Mutational analysis of a nanobody designed against archease

The target is archease from a Planctomycetota bacterium, a member of a protein family that assists RNA ligation. The sequence used may represent only one domain.

Target sequence: MRSFEILEHTADVGLRAWGDSLAELLVACAEGMFSILVAGSDVAERAELDIELEAEDAEELVHLWLRELLFRFDAEGFLPARFELHEATPTRLHATCRGESFDPARHRGGTEVKAVTRHDFTVQHGPGGWTAEVLLDV

Starting nanobody (VHH) sequence: QVQLQESGGGLVQPGGSLRLSCAASGSTSGISLMGWYRQAPGKQRELVAAILINGVEFYADSVKGRFTISRDNAKNTVYLQMNSLKPEDTAVYYCTAISVIDRERYWGQGTQVTVSS

Predicted structure:
């Protein structure tokens, strides 16, 4: 099980996400960020993006994950539709993202995200699973 | 490392036109996105238009239909044709590029566009 919610701020946008596992949390964070970046959601699975990351802890891992996805959106227009997490530990991630490049005939842009900030960035693991709070600079 | 050099800014009357150019130099083989942002006094820098190496174009709603972005990949140069200019288009316009090889976003020094009524 996973979920997210968007928290509006005066200058930035907050993202709160939950998952039963770290893998589910990573997907929820990504889905939340792309719900801000793109309005509407008809994203086809026409291309793949393979991501491998190493981090010191889960907070850095989630931060690097979102930064990589944002970078690929900014640089190449990549929109993920489906995530396959082959490995997801607090220090290692290996994922295949299936999606397509942004197409103005089929997709509509949402709010620009300038950066995934470190401000108020938290990842916690408790009895109910994993949670993250992320502040996006918009 | 990539260096970006803008040209073509200036003073123009409302309804007028300007064409901005930005040439990239240095390690340009990895450039994917090129584009333009602008910053008016007291405001945050905002996207104006961007174009991917595959030709996909993005425009801010405020400039759609008036501005046209294009690029010459052989020259590593991006252009912004600005028509029907309004006083609210007054800003410093910054060229930007993203290199997938460097994994960096680069910025030019900016060029002033002033639309004076």
């Amino acid at each position: 099980m996973r979920s997210f919610e968007i928290l509006e701020h005066t200058a930035d946008v907050g993202l709160r996400a939950w998952g039963d596992s770290l893998a589910e949390l990573l997907v929820a964070c990504a889905e939340g960020m792309f719900s801000i970046l793109v309005a509407g959601s008809d994203v086809a699975e026409r291309a793949e993006l393979d991501i491998e990351l190493e981090a010191e802890d889960a907070e850095e891992l989630v931060h690097l994950w979102l930064r990589e996805l944002l970078f690929r959106f900014d640089a190449e227009g990549f929109l993920p539709a489906r995530f396959e997490l082959h490995e997801a530990t607090p220090t290692r991630l290996h994922a295949t993202c299936r999606g397509e490049s942004f197409d103005p005939a089929r997709h509509r842009g949402g709010t620009e995200v300038k950066a995934v900030t470190r401000h108020d960035f938290t990842v916690q693991h408790g009895p109910g699973g994993w949670t993250a709070e992320v502040l996006l600079d918009v | 490392q990539v260096q970006l050099q803008e040209s073509g800014g200036g003073l123009v009357q409302p309804g007028g036109s300007l064409r901005l150019s930005c040439a990239a130099s240095g390690s340009t083989s990895g450039i994917s996105l090129m584009g333009w942002y602008r910053q008016a006094p007291g405001k945050q820098r905002e996207l104006v238009a961007a174009i991917l190496i595959n030709g996909v174009e993005f425009y801010a709603d405020s400039v759609k239909g008036r501005f046209t972005i294009s690029r010459d990949n052989a020259k590593n140069t991006v252009y912004l044709q600005m028509n029907s200019l309004k006083p609210e288009d007054t800003a410093v316009y910054y060229c930007t590029a993203i290199s997938v090889i460097d994994r960096e976003r680069y910025w030019g020094q900016g060029t002033q566009v002033t639309v004076s009524s």

The site on the target comprises a helical stretch from E68 to E76, loop residues including F102, P104 and E112, and the strand residue K114. The starting binder meets the helix mainly through CDR1 and CDR3, reaches F102 and P104 through CDR2, and contacts E112 and K114 through its framework. Numbering is sequential along each chain and follows no antibody scheme.

All structures and binding effects described here are computed, and none has been measured. Each trial mutates the running best, initially the starting design, and is compared with it.

1. The first trial combines I98->V/R103->Y in the binder's CDR3. I98 rests against target F71, D74 and A75, while R103 forms a salt bridge with E68 and lies against F71, near the like-charged R72. Once the pair is introduced, the predicted interaction weakens greatly, and the starting design is kept. The variant cannot be placed reliably on the target. Shortening one side chain and neutralizing the other may undermine the hold on the helix, but their separate effects are unknown.

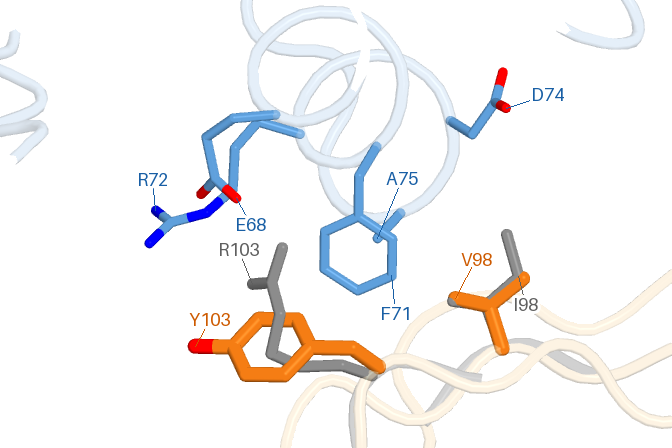
I98->V/R103->Y laid onto the earlier pose near target E68, F71, R72, D74 and A75, with old side chains in gray, new ones in orange and target residues in blue. These views use one predicted model apiece and draw its polar contacts as dashes; some don't hold up in repeat predictions, and the text doesn't count them.

2. F58->I replaces a CDR2 ring that packs against target F102. The variant's predicted grip is about as tight as before, and the mutation is not retained. I58 makes no consistent contact with the target, which suggests that the ring contributes little in this design.

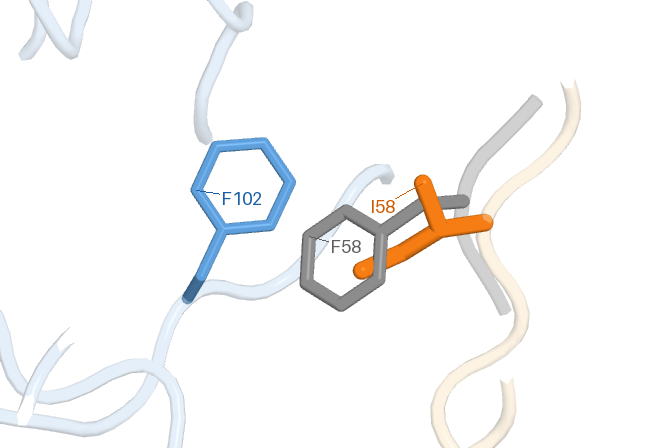
F58->I beside target F102.

3. L52->Y alters a CDR2 leucine that lies against target E76. The predicted result is an improvement, and the variant becomes the running best. Y52 hydrogen-bonds to the backbone of F73 and packs against A75, E76 and G77. Tyrosine probably suits this end of the helix because it combines a broad ring with a hydroxyl able to reach the main chain.

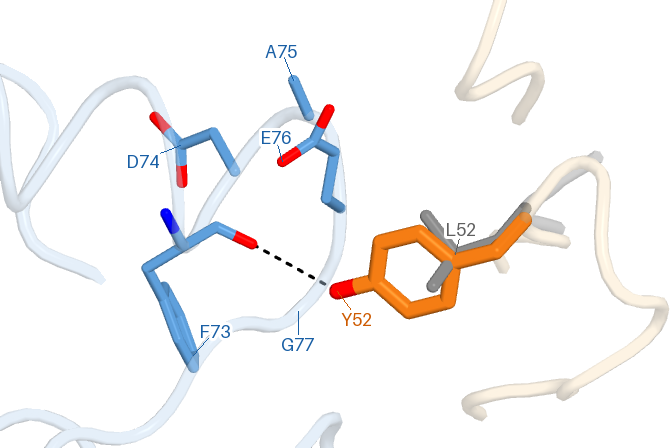
L52->Y with target residues F73 to G77.

4. V100->T changes a CDR3 valine in contact with target F71 and E76. The variant shows essentially unchanged predicted binding, so valine stays. Threonine keeps the F71 contact and loses that with E76, which appears dispensable for this position.

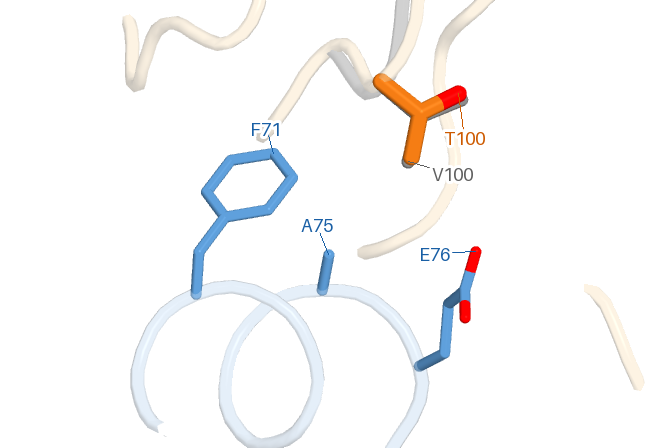
V100->T near target F71, A75 and E76.

5. S32->I replaces a CDR1 serine that hydrogen-bonds to the backbone of target A75. The variant should bind far less tightly than the running best, and it is discarded. No dependable model of the complex emerges. Isoleucine lacks the hydroxyl, and its branched bulk may also crowd the helix.

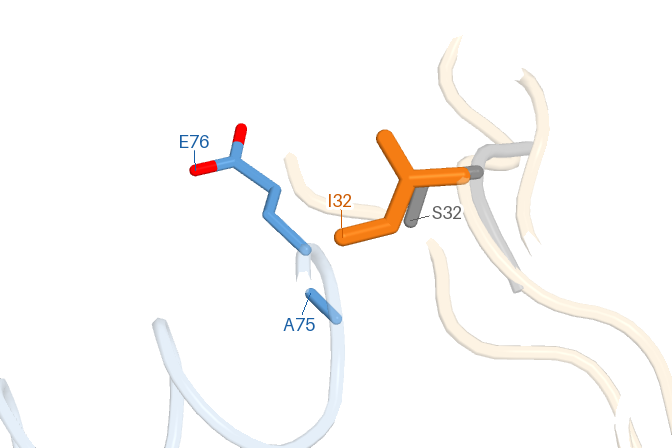
S32->I superimposed on the earlier pose beside target A75 and E76.

6. I98->F exchanges the CDR3 isoleucine lying against target F71, D74 and A75 for an aromatic residue. With this mutation, the modelled interaction weakens sharply, and I98 is kept. The variant has no well-defined binding position, possibly because a rigid ring cannot fit the space that isoleucine occupies.

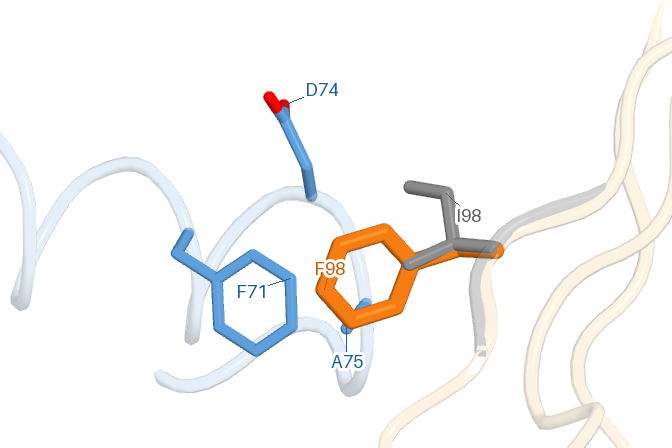
I98->F laid onto the earlier pose among target F71, D74 and A75.

7. V56->N changes a CDR2 valine that rests on target P104. The predicted grip is neither appreciably tighter nor looser, and the running best stands. N56 preserves the P104 contact and adds a hydrogen bond to the backbone of F102, but binder Y52 loses its bond to F73. The gain and loss may cancel.

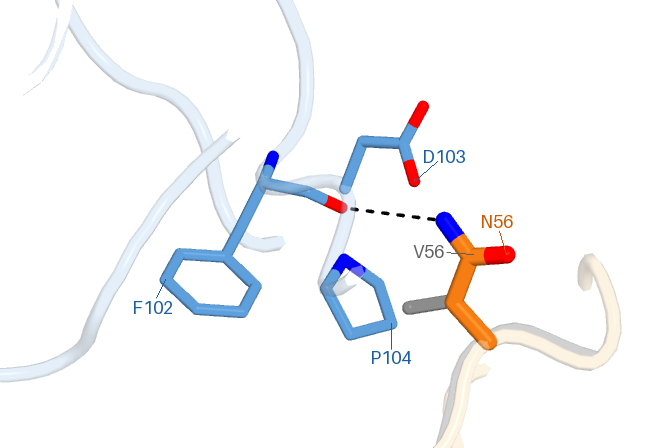
V56->N beside target F102, D103 and P104.

8. V56->M places a longer side chain at the same position, where valine touches target P104. In the prediction this is a setback, and it is not adopted. Methionine still packs against P104, so the contacts do not explain the loss. Its flexibility may be a cost that no new interaction repays.

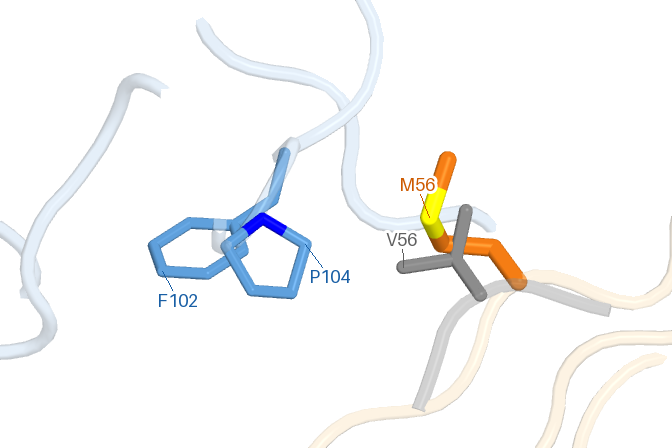
V56->M near target F102 and P104.

9. E57->A removes the charge from a CDR2 residue that only grazes target P104. The variant shows better predicted binding and becomes the running best. Alanine is equally peripheral, so direct contacts offer no explanation. An effect on loop shape, or reduced repulsion from the target's acidic residues, is possible.

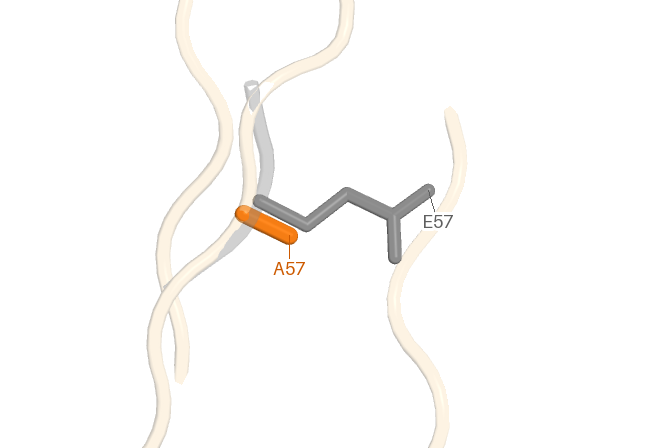
E57->A, with no target residue close enough to be drawn.

10. L33->T replaces a CDR1 leucine packed against target A75. This variant should bind more tightly than the running best, and it is carried forward. T33 hydrogen-bonds to the backbone of D74 and A75. Elsewhere in the binder, S32 gains packing on A75, and Y52 and F58 on F102, while V100 loses touch with E76. A small polar residue seems to satisfy the exposed main chain and let its neighbours settle closer.

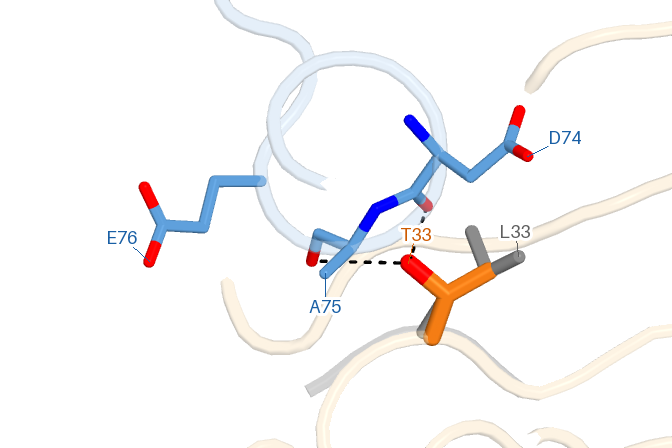
L33->T beside target D74, A75 and E76.

11. R103->Y, now alone, replaces the CDR3 arginine that pairs with target E68 and lies against F71. Once it is introduced, the predicted interaction weakens, and arginine is retained. Tyrosine hydrogen-bonds to E68 and packs against both E68 and F71, but this apparently does not make up for the salt bridge. The larger loss in trial 1 suggests that I98->V contributed there, although the backgrounds differ.

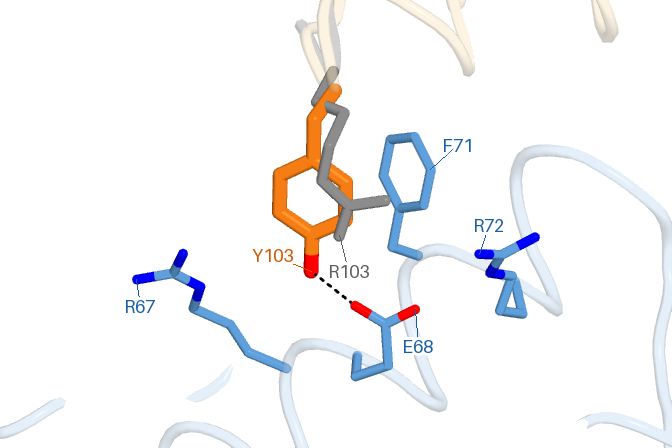
R103->Y near target R67, E68, F71 and R72.

12. V56->N/F58->L alters two CDR2 residues, the valine touching target P104 and the phenylalanine now touching F102 and G109. The predicted grip is tighter than before, and both mutations enter the running best. N56 bonds to the F102 backbone while keeping P104, L58 packs against F102, and binder T33 gains packing on A75. Unlike in trial 7, the Y52 bond to F73 survives. The smaller leucine may help accommodate both bonds, but neither mutation is tested alone in this background.

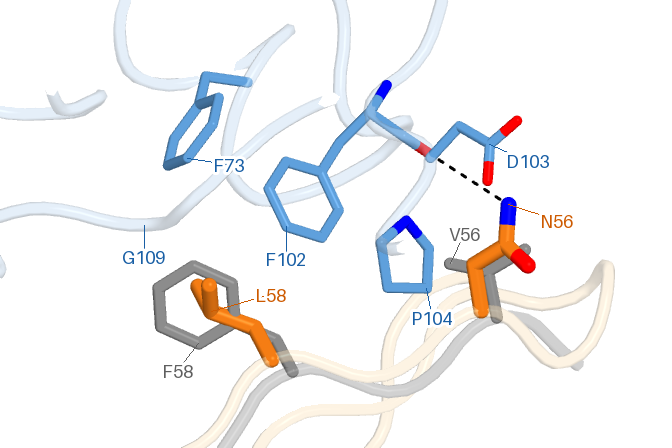
V56->N/F58->L with target F73, F102, D103, P104 and G109.

13. V100->L enlarges the CDR3 valine, which at this stage contacts only target F71. The computed change is neutral, and valine remains. Leucine keeps F71 and restores contact with E76. Together with trial 4, this suggests that the position tolerates modest changes in size and polarity.

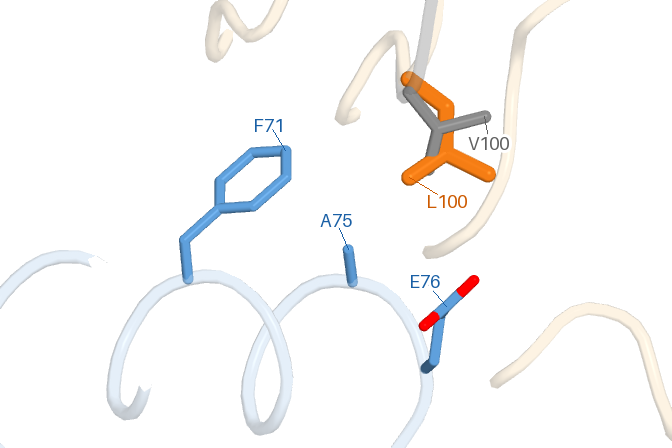
V100->L near target F71, A75 and E76.

14. Y52->I replaces the CDR2 tyrosine that bonds to the backbone of target F73 and packs against A75, E76, G77 and F102. The variant shows much poorer predicted binding and is set aside. Isoleucine touches only E76. Binder T33 gains a main-chain hydrogen bond with A75, and V100 regains E76, but these apparently cannot replace a residue that bridges the helix and the F102 loop.

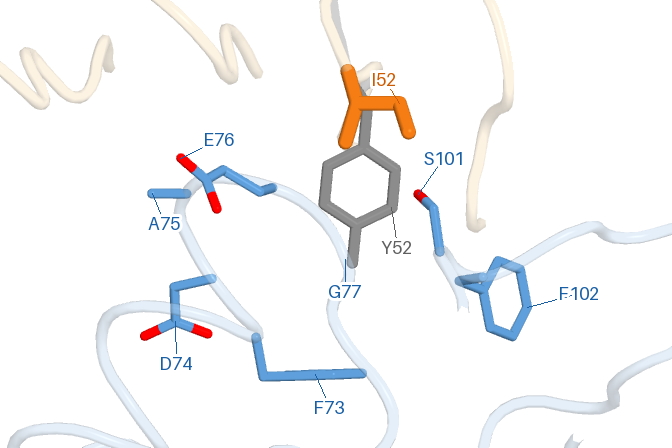
Y52->I with target F73 to G77, S101 and F102.

15. Y52->K substitutes a positive charge for the same tyrosine, which spans target F73, A75 to G77 and F102. The variant should bind far less tightly than the running best, so Y52 stays. Its placement on the target is uncertain. Although E76 is nearby, lysine probably fails, as isoleucine does, to reproduce the ring's broad packing and well-placed hydroxyl.

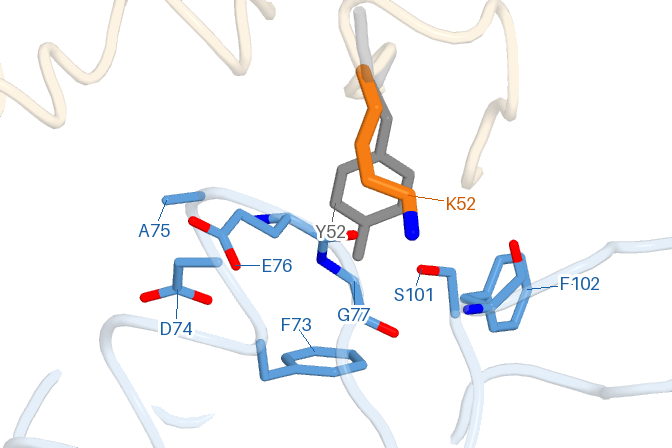
Y52->K superimposed on the earlier pose near target F73 to G77, S101 and F102.

16. R103->K keeps the charge of the CDR3 residue that pairs with target E68 and lies against F71. With lysine in place, the predicted interaction weakens severely, and the mutation is dropped. No reliable arrangement of the complex is found, so charge alone seems insufficient. Arginine offers both a charge and a flat, hydrogen-bonding group, and tyrosine may fare better than lysine because it mimics the latter.

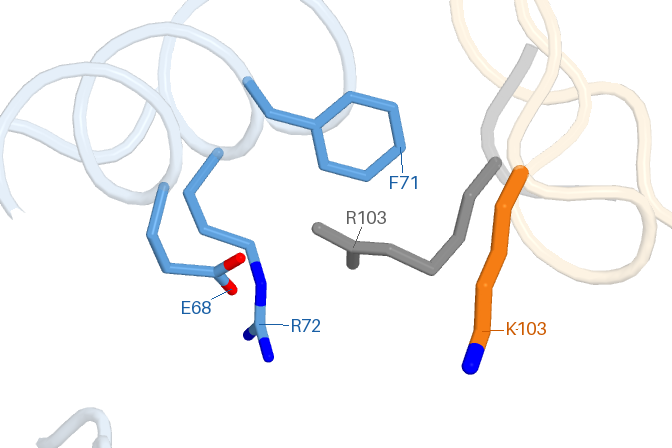
R103->K laid onto the earlier pose near target E68, F71 and R72.

17. L58->D/V100->T changes the CDR2 leucine on target F102 and the CDR3 valine on F71. The predicted grip is far looser than before, and neither mutation is kept. D58 still lies against F102, T100 only brushes F71 and A75, and binder Y52 loses its bond to F73 and its packing on A75. Because V100->T was neutral in an earlier design, a carboxylate against the F102 ring is the likelier cause, though it is not isolated.

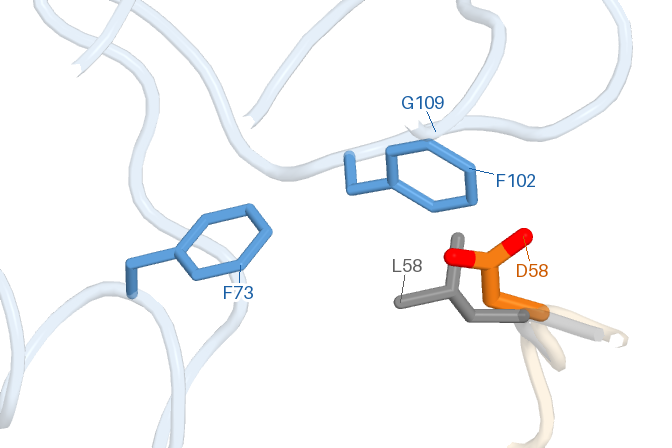
L58->D near target F73, F102 and G109.

The best design overall is that of trial 12. It carries L33->T/L52->Y/V56->N/E57->A/F58->L and is predicted to bind far better than the starting design, with a confidently modelled interface.

Final sequence: QVQLQESGGGLVQPGGSLRLSCAASGSTSGISTMGWYRQAPGKQRELVAAIYINGNALYADSVKGRFTISRDNAKNTVYLQMNSLKPEDTAVYYCTAISVIDRERYWGQGTQVTVSS

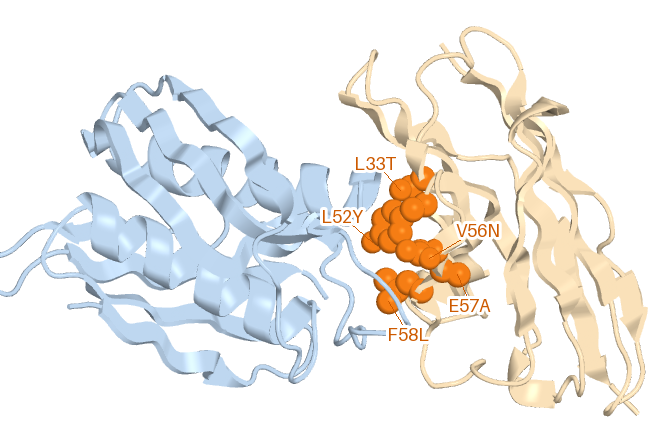
The final complex, with the target in pale blue, the binder in pale orange and the side chains that differ from the start as orange spheres.

The predictions favor a binder that hydrogen-bonds to the target's backbone from F73 to A75 while packing around F71 and F102. The main binder positions are small hydroxyl-bearing residues at 32 and 33, tyrosine at 52, isoleucine at 98 against F71, and arginine at 103 opposite E68. Asparagine at 56 and leucine at 58 are favored as a pair on the F102 loop, and alanine is preferred to glutamate at 57. Position 100 accepts valine, leucine or, in the one design where it is tested alone, threonine. In the final model, binder Y37 also bonds to target E112, and binder D61 and R105 form salt bridges with target R108 and D74, although none of these is varied.

The predictions disfavor added bulk at 32 or 98, methionine at 56, isoleucine or lysine in place of the tyrosine at 52, and lysine or tyrosine at 103. An acidic residue at 58 is probably also best avoided.